# Side-chain swaps in a minibinder against Mobile mystery protein A

The target is the bacterial Mobile mystery protein A.

Target sequence: MKVRETARRQYIQIVDAAAAQLQTLRTPGEGWLSTLRKALGMSGAQVAARAGVSRAAVYQAERNECDGAITIAQMHKLAEAMGGRFVYAVIPDTGRVEDMIQAQARRVAKDLVLGASAHMALEQQSLPREQTAQRIDELTDELARDMPPGFWHAG

Starting binder sequence: SVDMSGLSEPEKEFVRLLQTAIRGIAQAAREEVAETSSGAEKKRIIAEATEEIEGHQESIRRIVQ

Folding the sequences together gives this model.
Amino acid sequence: MKVRETARRQYIQIVDAAAAQLQTLRTPGEGWLSTLRKALGMSGAQVAARAGVSRAAVYQAERNECDGAITIAQMHKLAEAMGGRFVYAVIPDTGRVEDMIQAQARRVAKDLVLGASAHMALEQQSLPREQTAQRIDELTDELARDMPPGFWHAG
Amino acid sequence: SVDMSGLSEPEKEFVRLLQTAIRGIAQAAREEVAETSSGAEKKRIIAEATEEIEGHQESIRRIVQ
């Protein structure tokens, strides 16, 4: 097995390990910064003093977290000011990385087989529905295994 | 050679995952180099493996400080 392919599979293991730990985790509606601060019984002023910022900046950062406008650096800064640690990950929406690869492989396979079926229909050579589905399944497995150039170009 | 005595069990497990990745990359590099006769391609393979290994080593260092 080539170095690049081996490395890819090991990156899959790293991402899937994070996903397994985080599968039930959801961000609280008021965000993590506000939630930790309240769990510690800290006021915004106390966090501000520890972080070296204004109280207004702390409350704005909490709102920015909820709006997705906060920087990663600011999340680290405010978490550390409270004595905590900010951790994040980017994981598959559902399940494992392989599920994402399989979904893309199926999209690509459908495009190729249905495009060929449309061409064959113009020449009166279209496949039956069951044979088309079987060809899509077979091609999906091949594409997921091989991941050829352009695999991720289709969306 | 990595001192894990200060780590929690989940942290030790993650370090072991990275160590396994390092060994796997090294083995894959040896196998791929053995399959090629081009010196330039051998250098490319070794450079790729070195980059991956160094990245994992840095990750381990950040965990164990």

All structures and effects on binding described here are computed estimates, untested by experiment.

## Trial 1: A28Q

Swapping Ala28 in the binder's first helix for glutamine is predicted to be very damaging. The alanine nestles against the target's Val3 and Thr6, whereas the variant has no reliable bound arrangement. There may be room for little more than a methyl group. The starting design remains the template, the best design so far on which each swap is made.

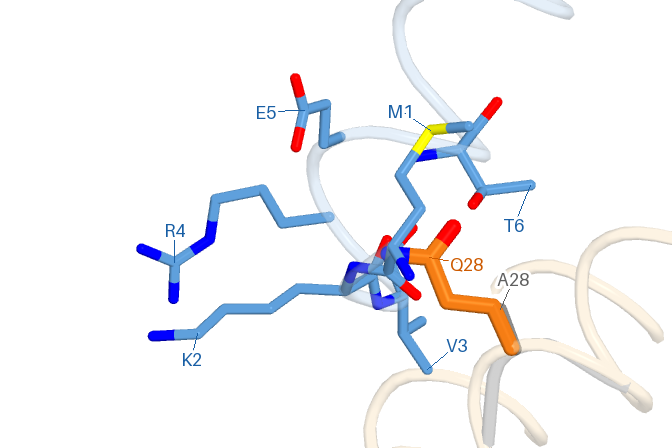
A28Q overlaid on the template's pose, with the old side chain gray, the new one orange and target residues, including Val3 and Thr6, blue. Only one of the repeated predictions is pictured each time, with dashes for its possible hydrogen bonds; the description keeps to bonds found in a majority of the models.

## Trial 2: A21M

With methionine replacing Ala21 in the first helix, the design is expected to be a much weaker binder. Ala21 rests against the target's Gln10 and hydrogen-bonds to it through its own backbone. The variant cannot be placed on the target with confidence, so no new contacts explain the loss.

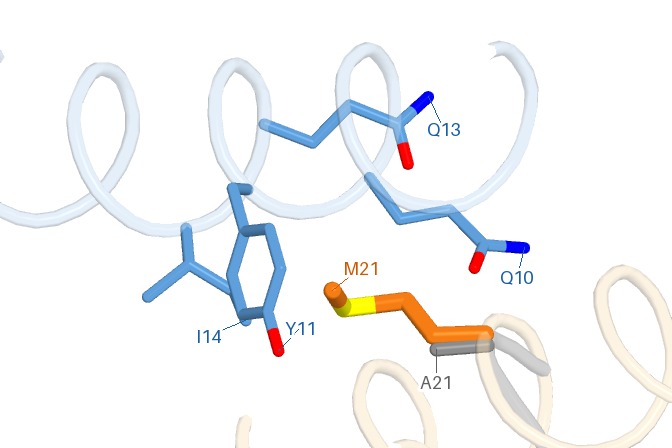
A21M overlaid on the template's pose, beside target Gln10, Tyr11, Gln13 and Ile14.

## Trial 3: E52V

In the binder's second helix, E52V is predicted to be highly advantageous. Glu52 lies against target Ala7 and Tyr11 and hydrogen-bonds to the tyrosine. Valine gives up that bond but keeps both neighbors, suggesting that this patch prefers a compact nonpolar group to a partly buried charge.

Elsewhere, binder His56 gains a hydrogen bond to target Gln10, while binder Leu17 loses contact with target Ile14. This variant becomes the template.

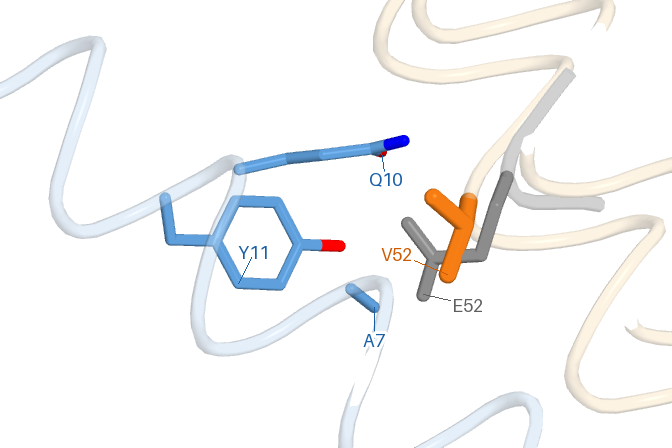
E52V with target Ala7, Gln10 and Tyr11.

## Trial 4: A28R

Arginine in place of the binder's Ala28 is predicted to be severely damaging. It keeps alanine's contact with target Val3, loses Thr6, and reaches Met1 and Lys2, hydrogen-bonding to the Met1 backbone. Binder Glu11 also gains a salt bridge with target Arg85.

More contacts need not mean a better fit. As with glutamine, a long side chain probably disturbs the close approach that alanine allows.

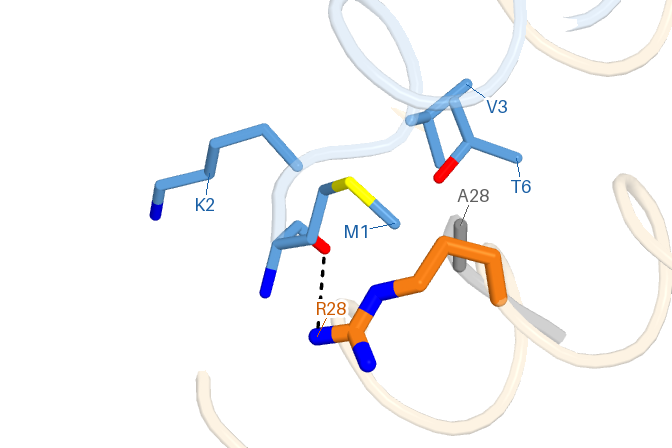
A28R with target Met1, Lys2, Val3 and Thr6.

## Trial 5: E11L

The E11L swap, early in the first helix, is predicted to be tolerated, with no real change. Glu11 only grazes target Arg85, and leucine finds no lasting partner, as befits a position outside the main interface. The template keeps Glu11.

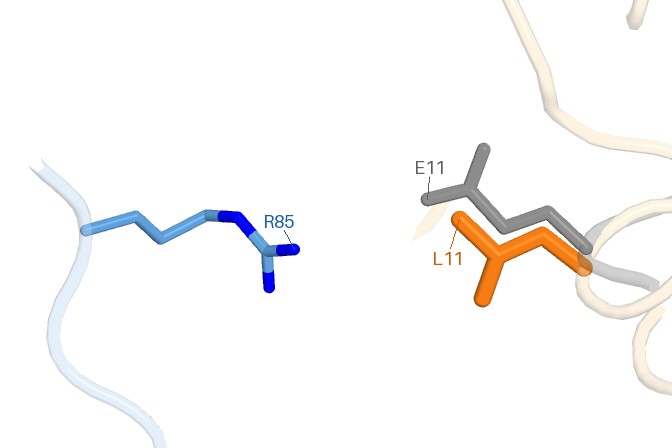
E11L with target Arg85.

## Trial 6: A21F

Phenylalanine at binder position 21 is expected to make a stronger binder. It preserves alanine's backbone hydrogen bond and packing with target Gln10, and extends the contact to Gln13 and Ile14. Meanwhile, binder Phe14 no longer meets target Ile14.

The broad, rigid ring plausibly covers this stretch of target helix well. Since methionine fares so poorly here, shape seems to matter beyond added nonpolar bulk. Phe21 joins Val52 in the template.

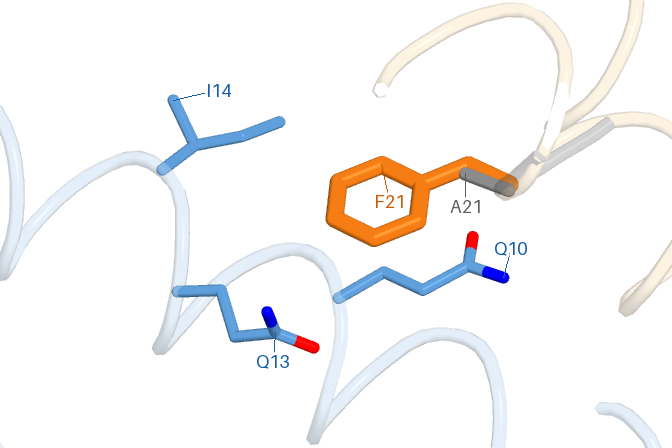
A21F with target Gln10, Gln13 and Ile14.

## Trial 7: I45M

Changing Ile45 in the second helix to methionine is predicted to be damaging. Isoleucine just brushes target Val3, and methionine makes no consistent target contact. Yet the first helix responds: binder Ala28 trades target Thr6 for Lys2, and binder Glu32 adds contact with target Met1 and a hydrogen bond to the Lys2 backbone. Ile45 may help position its neighbors, and it stays.

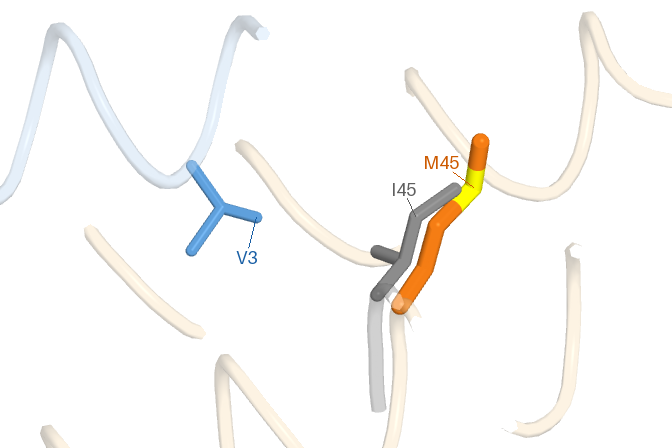
I45M with target Val3.

## Trial 8: E32L

A much weaker binder is expected when leucine replaces Glu32 in the first helix. Glutamate lies against target Lys2 and hydrogen-bonds to the backbone of Val3, while leucine hardly reaches either. Binder Ala28 and Ala49 also lose their respective contacts with target Thr6 and Val3.

Val3 sits at the start of a target helix, where backbone NH groups typically lack partners. A carboxylate can cap such an end and leucine cannot, which may explain the loss.

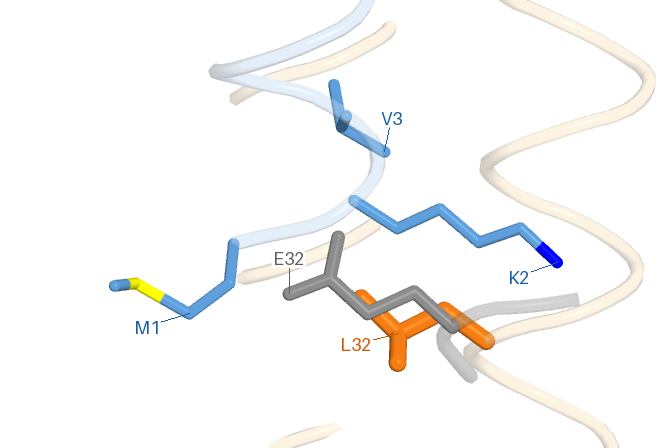
E32L with target Met1, Lys2 and Val3.

## Trial 9: E31V

One position earlier in the binder, E31V is predicted to be neutral. Glu31 has only a glancing contact with target Met1, and valine has no stable contact at all. Unlike its neighbor, this glutamate appears dispensable, but the swap brings no gain and is not kept.

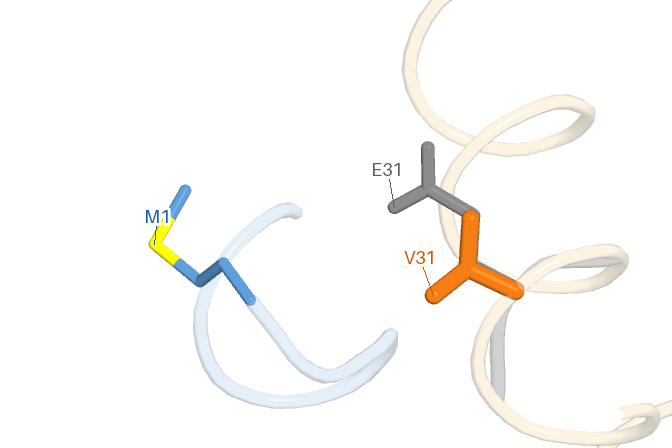
E31V with target Met1.

## Trial 10: G24T

Threonine in place of Gly24, in the first helix, is predicted to be tolerated without benefit. Both residues merely skim target Thr6 and Gln10. There seems to be space for a side chain but little for threonine to grip, and the template is unchanged.

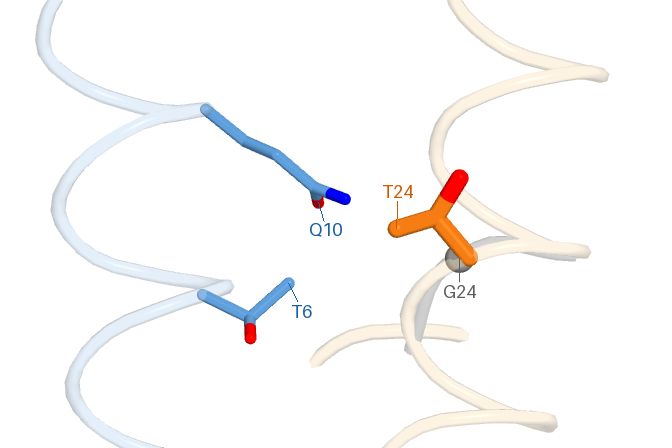
G24T with target Thr6 and Gln10.

## Trial 11: E32I

The binder swap E32I is predicted to be strongly damaging. Isoleucine sits against target Lys2 and Val3 but cannot form glutamate's hydrogen bond to the backbone. As with leucine, binder Ala28 loses target Thr6 and binder Ala49 loses target Val3, although binder His56 gains contact with target Tyr11. Nonpolar packing appears to be a poor substitute for the bond.

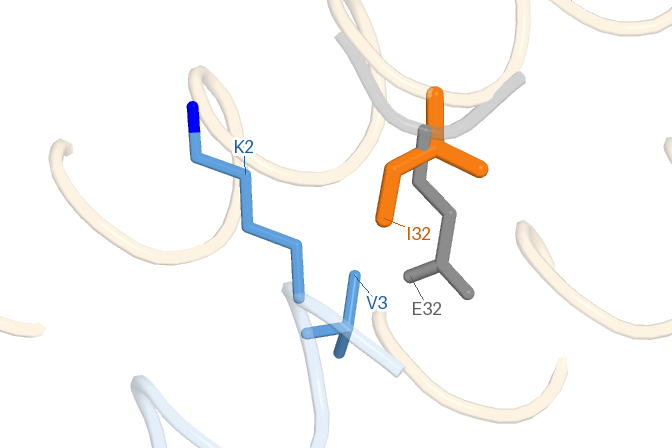
E32I with target Lys2 and Val3.

## Trial 12: G24E

With glutamate at binder position 24, the design is expected to bind about as well as the template. Where glycine scarcely meets the target, glutamate forms a salt bridge with target Arg9 and a hydrogen bond to Gln10, while binder Ala28 loses target Thr6. The new polar contacts may only repay the cost of shedding water and losing that packing. Gly24 stays.

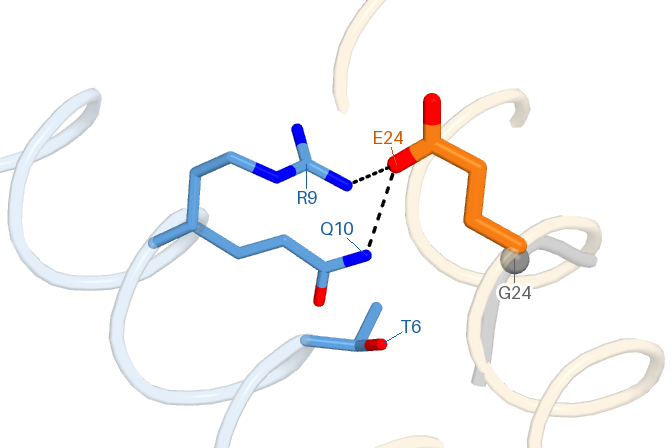
G24E with target Thr6, Arg9 and Gln10.

## Trial 13: F21L

Trimming the binder's Phe21 to leucine is expected to give a weaker binder. Leucine retains the backbone hydrogen bond to target Gln10 and the packing against Gln10 and Ile14, but misses Gln13. That supports the idea that the ring's wider reach is useful, and the template keeps it.

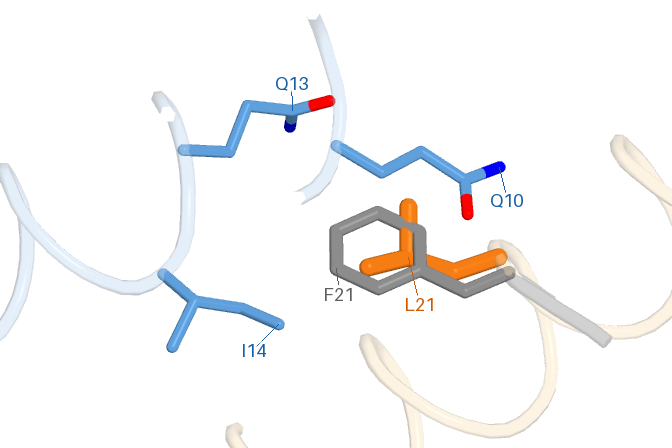
F21L with target Gln10, Gln13 and Ile14.

## Trial 14: I25W

Tryptophan in place of Ile25, in the first helix, is predicted to be very damaging. Isoleucine fits among target Thr6, Ala7 and Gln10 at the center of the interface. The variant yields no trustworthy model of the complex, possibly because the large indole ring cannot fit that space.

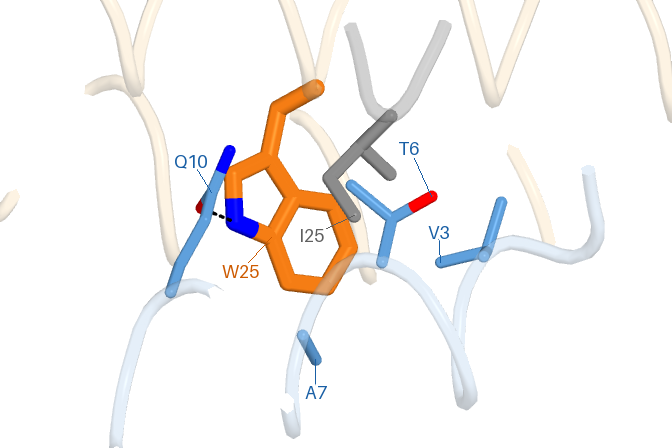
I25W with target Val3, Thr6, Ala7 and Gln10.

## Trial 15: E32Y

The E32Y variant is expected to be a far weaker binder. Tyrosine keeps glutamate's contact with target Lys2 but, despite its hydroxyl, does not reproduce the hydrogen bond to the Val3 backbone. Binder Ala28 also loses target Val3. New contacts from binder Phe14 to target Ile14 and binder His56 to target Tyr11 evidently do not compensate.

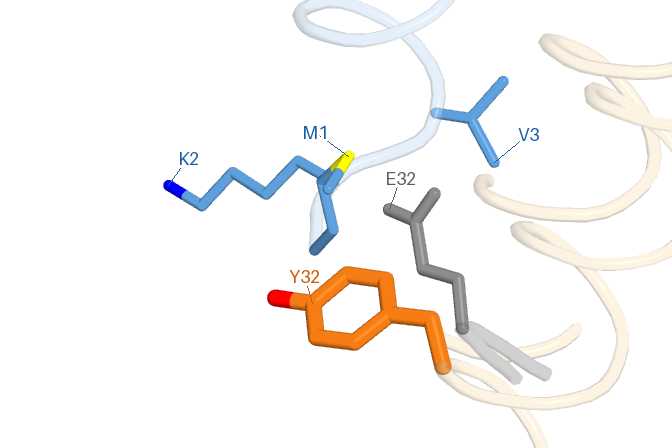
E32Y with target Met1, Lys2 and Val3.

## Trial 16: E32M

Methionine at binder position 32 is predicted to be damaging, though less so than the preceding swaps there. It contacts target Lys2 and Val3 without glutamate's hydrogen bond. Binder Glu48 gains contact with target Val3, and binder Ala28 loses target Thr6. A flexible, unbranched chain may be easier to accommodate here, softening the loss.

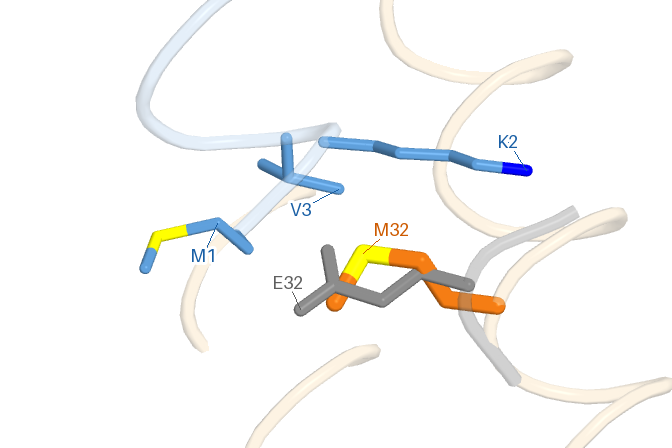
E32M with target Met1, Lys2 and Val3.

## Trial 17: E32W

Replacing the binder's Glu32 with tryptophan is predicted to be highly damaging. The ring rests on target Lys2 and Val3, but the hydrogen bond is again missing, and binder Ala28 loses target Thr6. Binder His56 gains target Tyr11, and binder Arg44 no longer sits near the like-charged target Arg4. Neither change seems to offset the lost bond, and Glu32 stays.

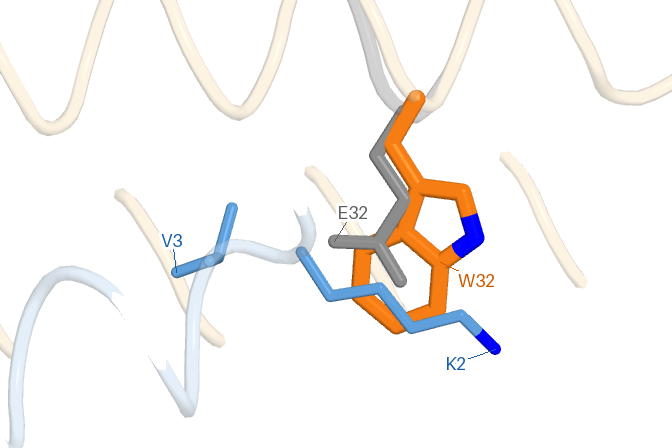
E32W with target Lys2 and Val3.

## Trial 18: E48D

Shortening Glu48 in the second helix to aspartate is predicted to be tolerated, leaving binding about the same. The salt bridge with target Arg4 survives, and binder Asp48 and Arg44 both gain packing against that arginine. Either acid appears able to supply the charge, and the template retains Glu48.

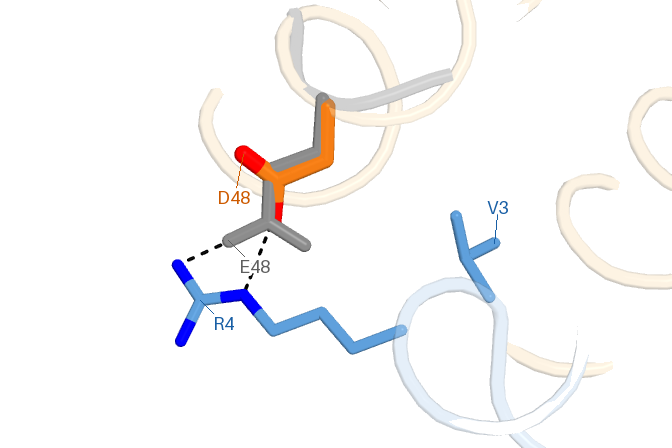
E48D with target Val3 and Arg4.

## Trial 19: I45F

A weaker binder is expected from swapping Ile45 for phenylalanine. The ring exchanges a faint contact with target Val3 for packing against Met1. Binder Glu31 gains a salt bridge with target Lys2, binder Glu32 meets target Met1, and binder Ala28 trades target Thr6 for Lys2. The resemblance to I45M suggests that isoleucine supports a better seating of the target's N-terminus, and the swap is dropped.

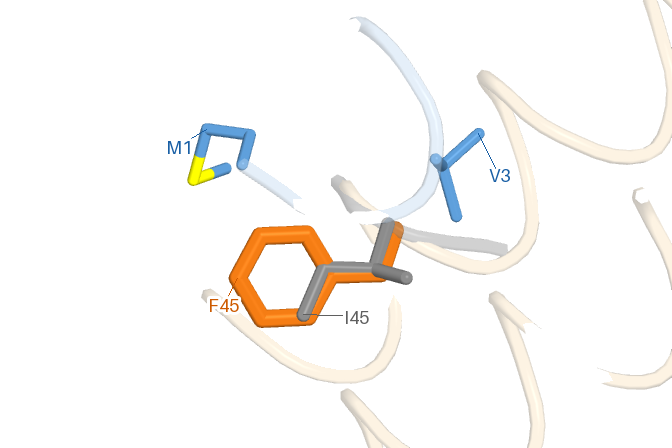
I45F with target Met1 and Val3.

## The final design: A21F and E52V

The best design of the series carries A21F and E52V. It is expected to be a much stronger binder than the start, and its interface is modeled with confidence.

Final binder sequence: SVDMSGLSEPEKEFVRLLQTFIRGIAQAAREEVAETSSGAEKKRIIAEATEVIEGHQESIRRIVQ

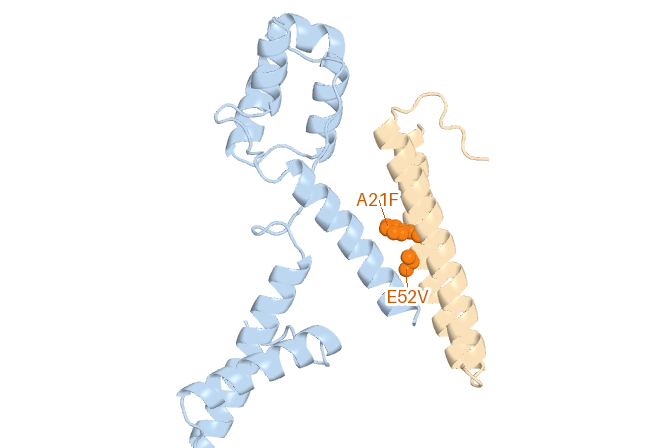
The final complex, with the target pale blue, the binder pale orange and the A21F and E52V side chains as orange spheres.

## What this target wants from a binder

The predictions favor a binder that covers the target's N-terminal helix with well-sized nonpolar side chains. At binder position 21, that means an aromatic ring spanning target Gln10, Gln13 and Ile14. At position 52, it means a compact valine against target Ala7 and Tyr11. Binder Ile25 fills the center, small Ala28 and Ala49 sit close to target Val3, and binder Ile45 seems to lend indirect support.

Among polar contacts, the clearest predicted preference is for binder Glu32, which hydrogen-bonds to the target's Val3 backbone and outperforms every replacement tried. Either acid at binder position 48 pairs with target Arg4. Binder His56 hydrogen-bonds to target Gln10, though its contribution is not tested separately.

The predictions argue against long or bulky replacements at binder positions 25 and 28, nonpolar or aromatic residues at 32, methionine at 21, glutamate at 52, and methionine or phenylalanine at 45. Peripheral positions 11, 24 and 31 accept the swaps tried but offer no predicted gain, even when a new salt bridge forms.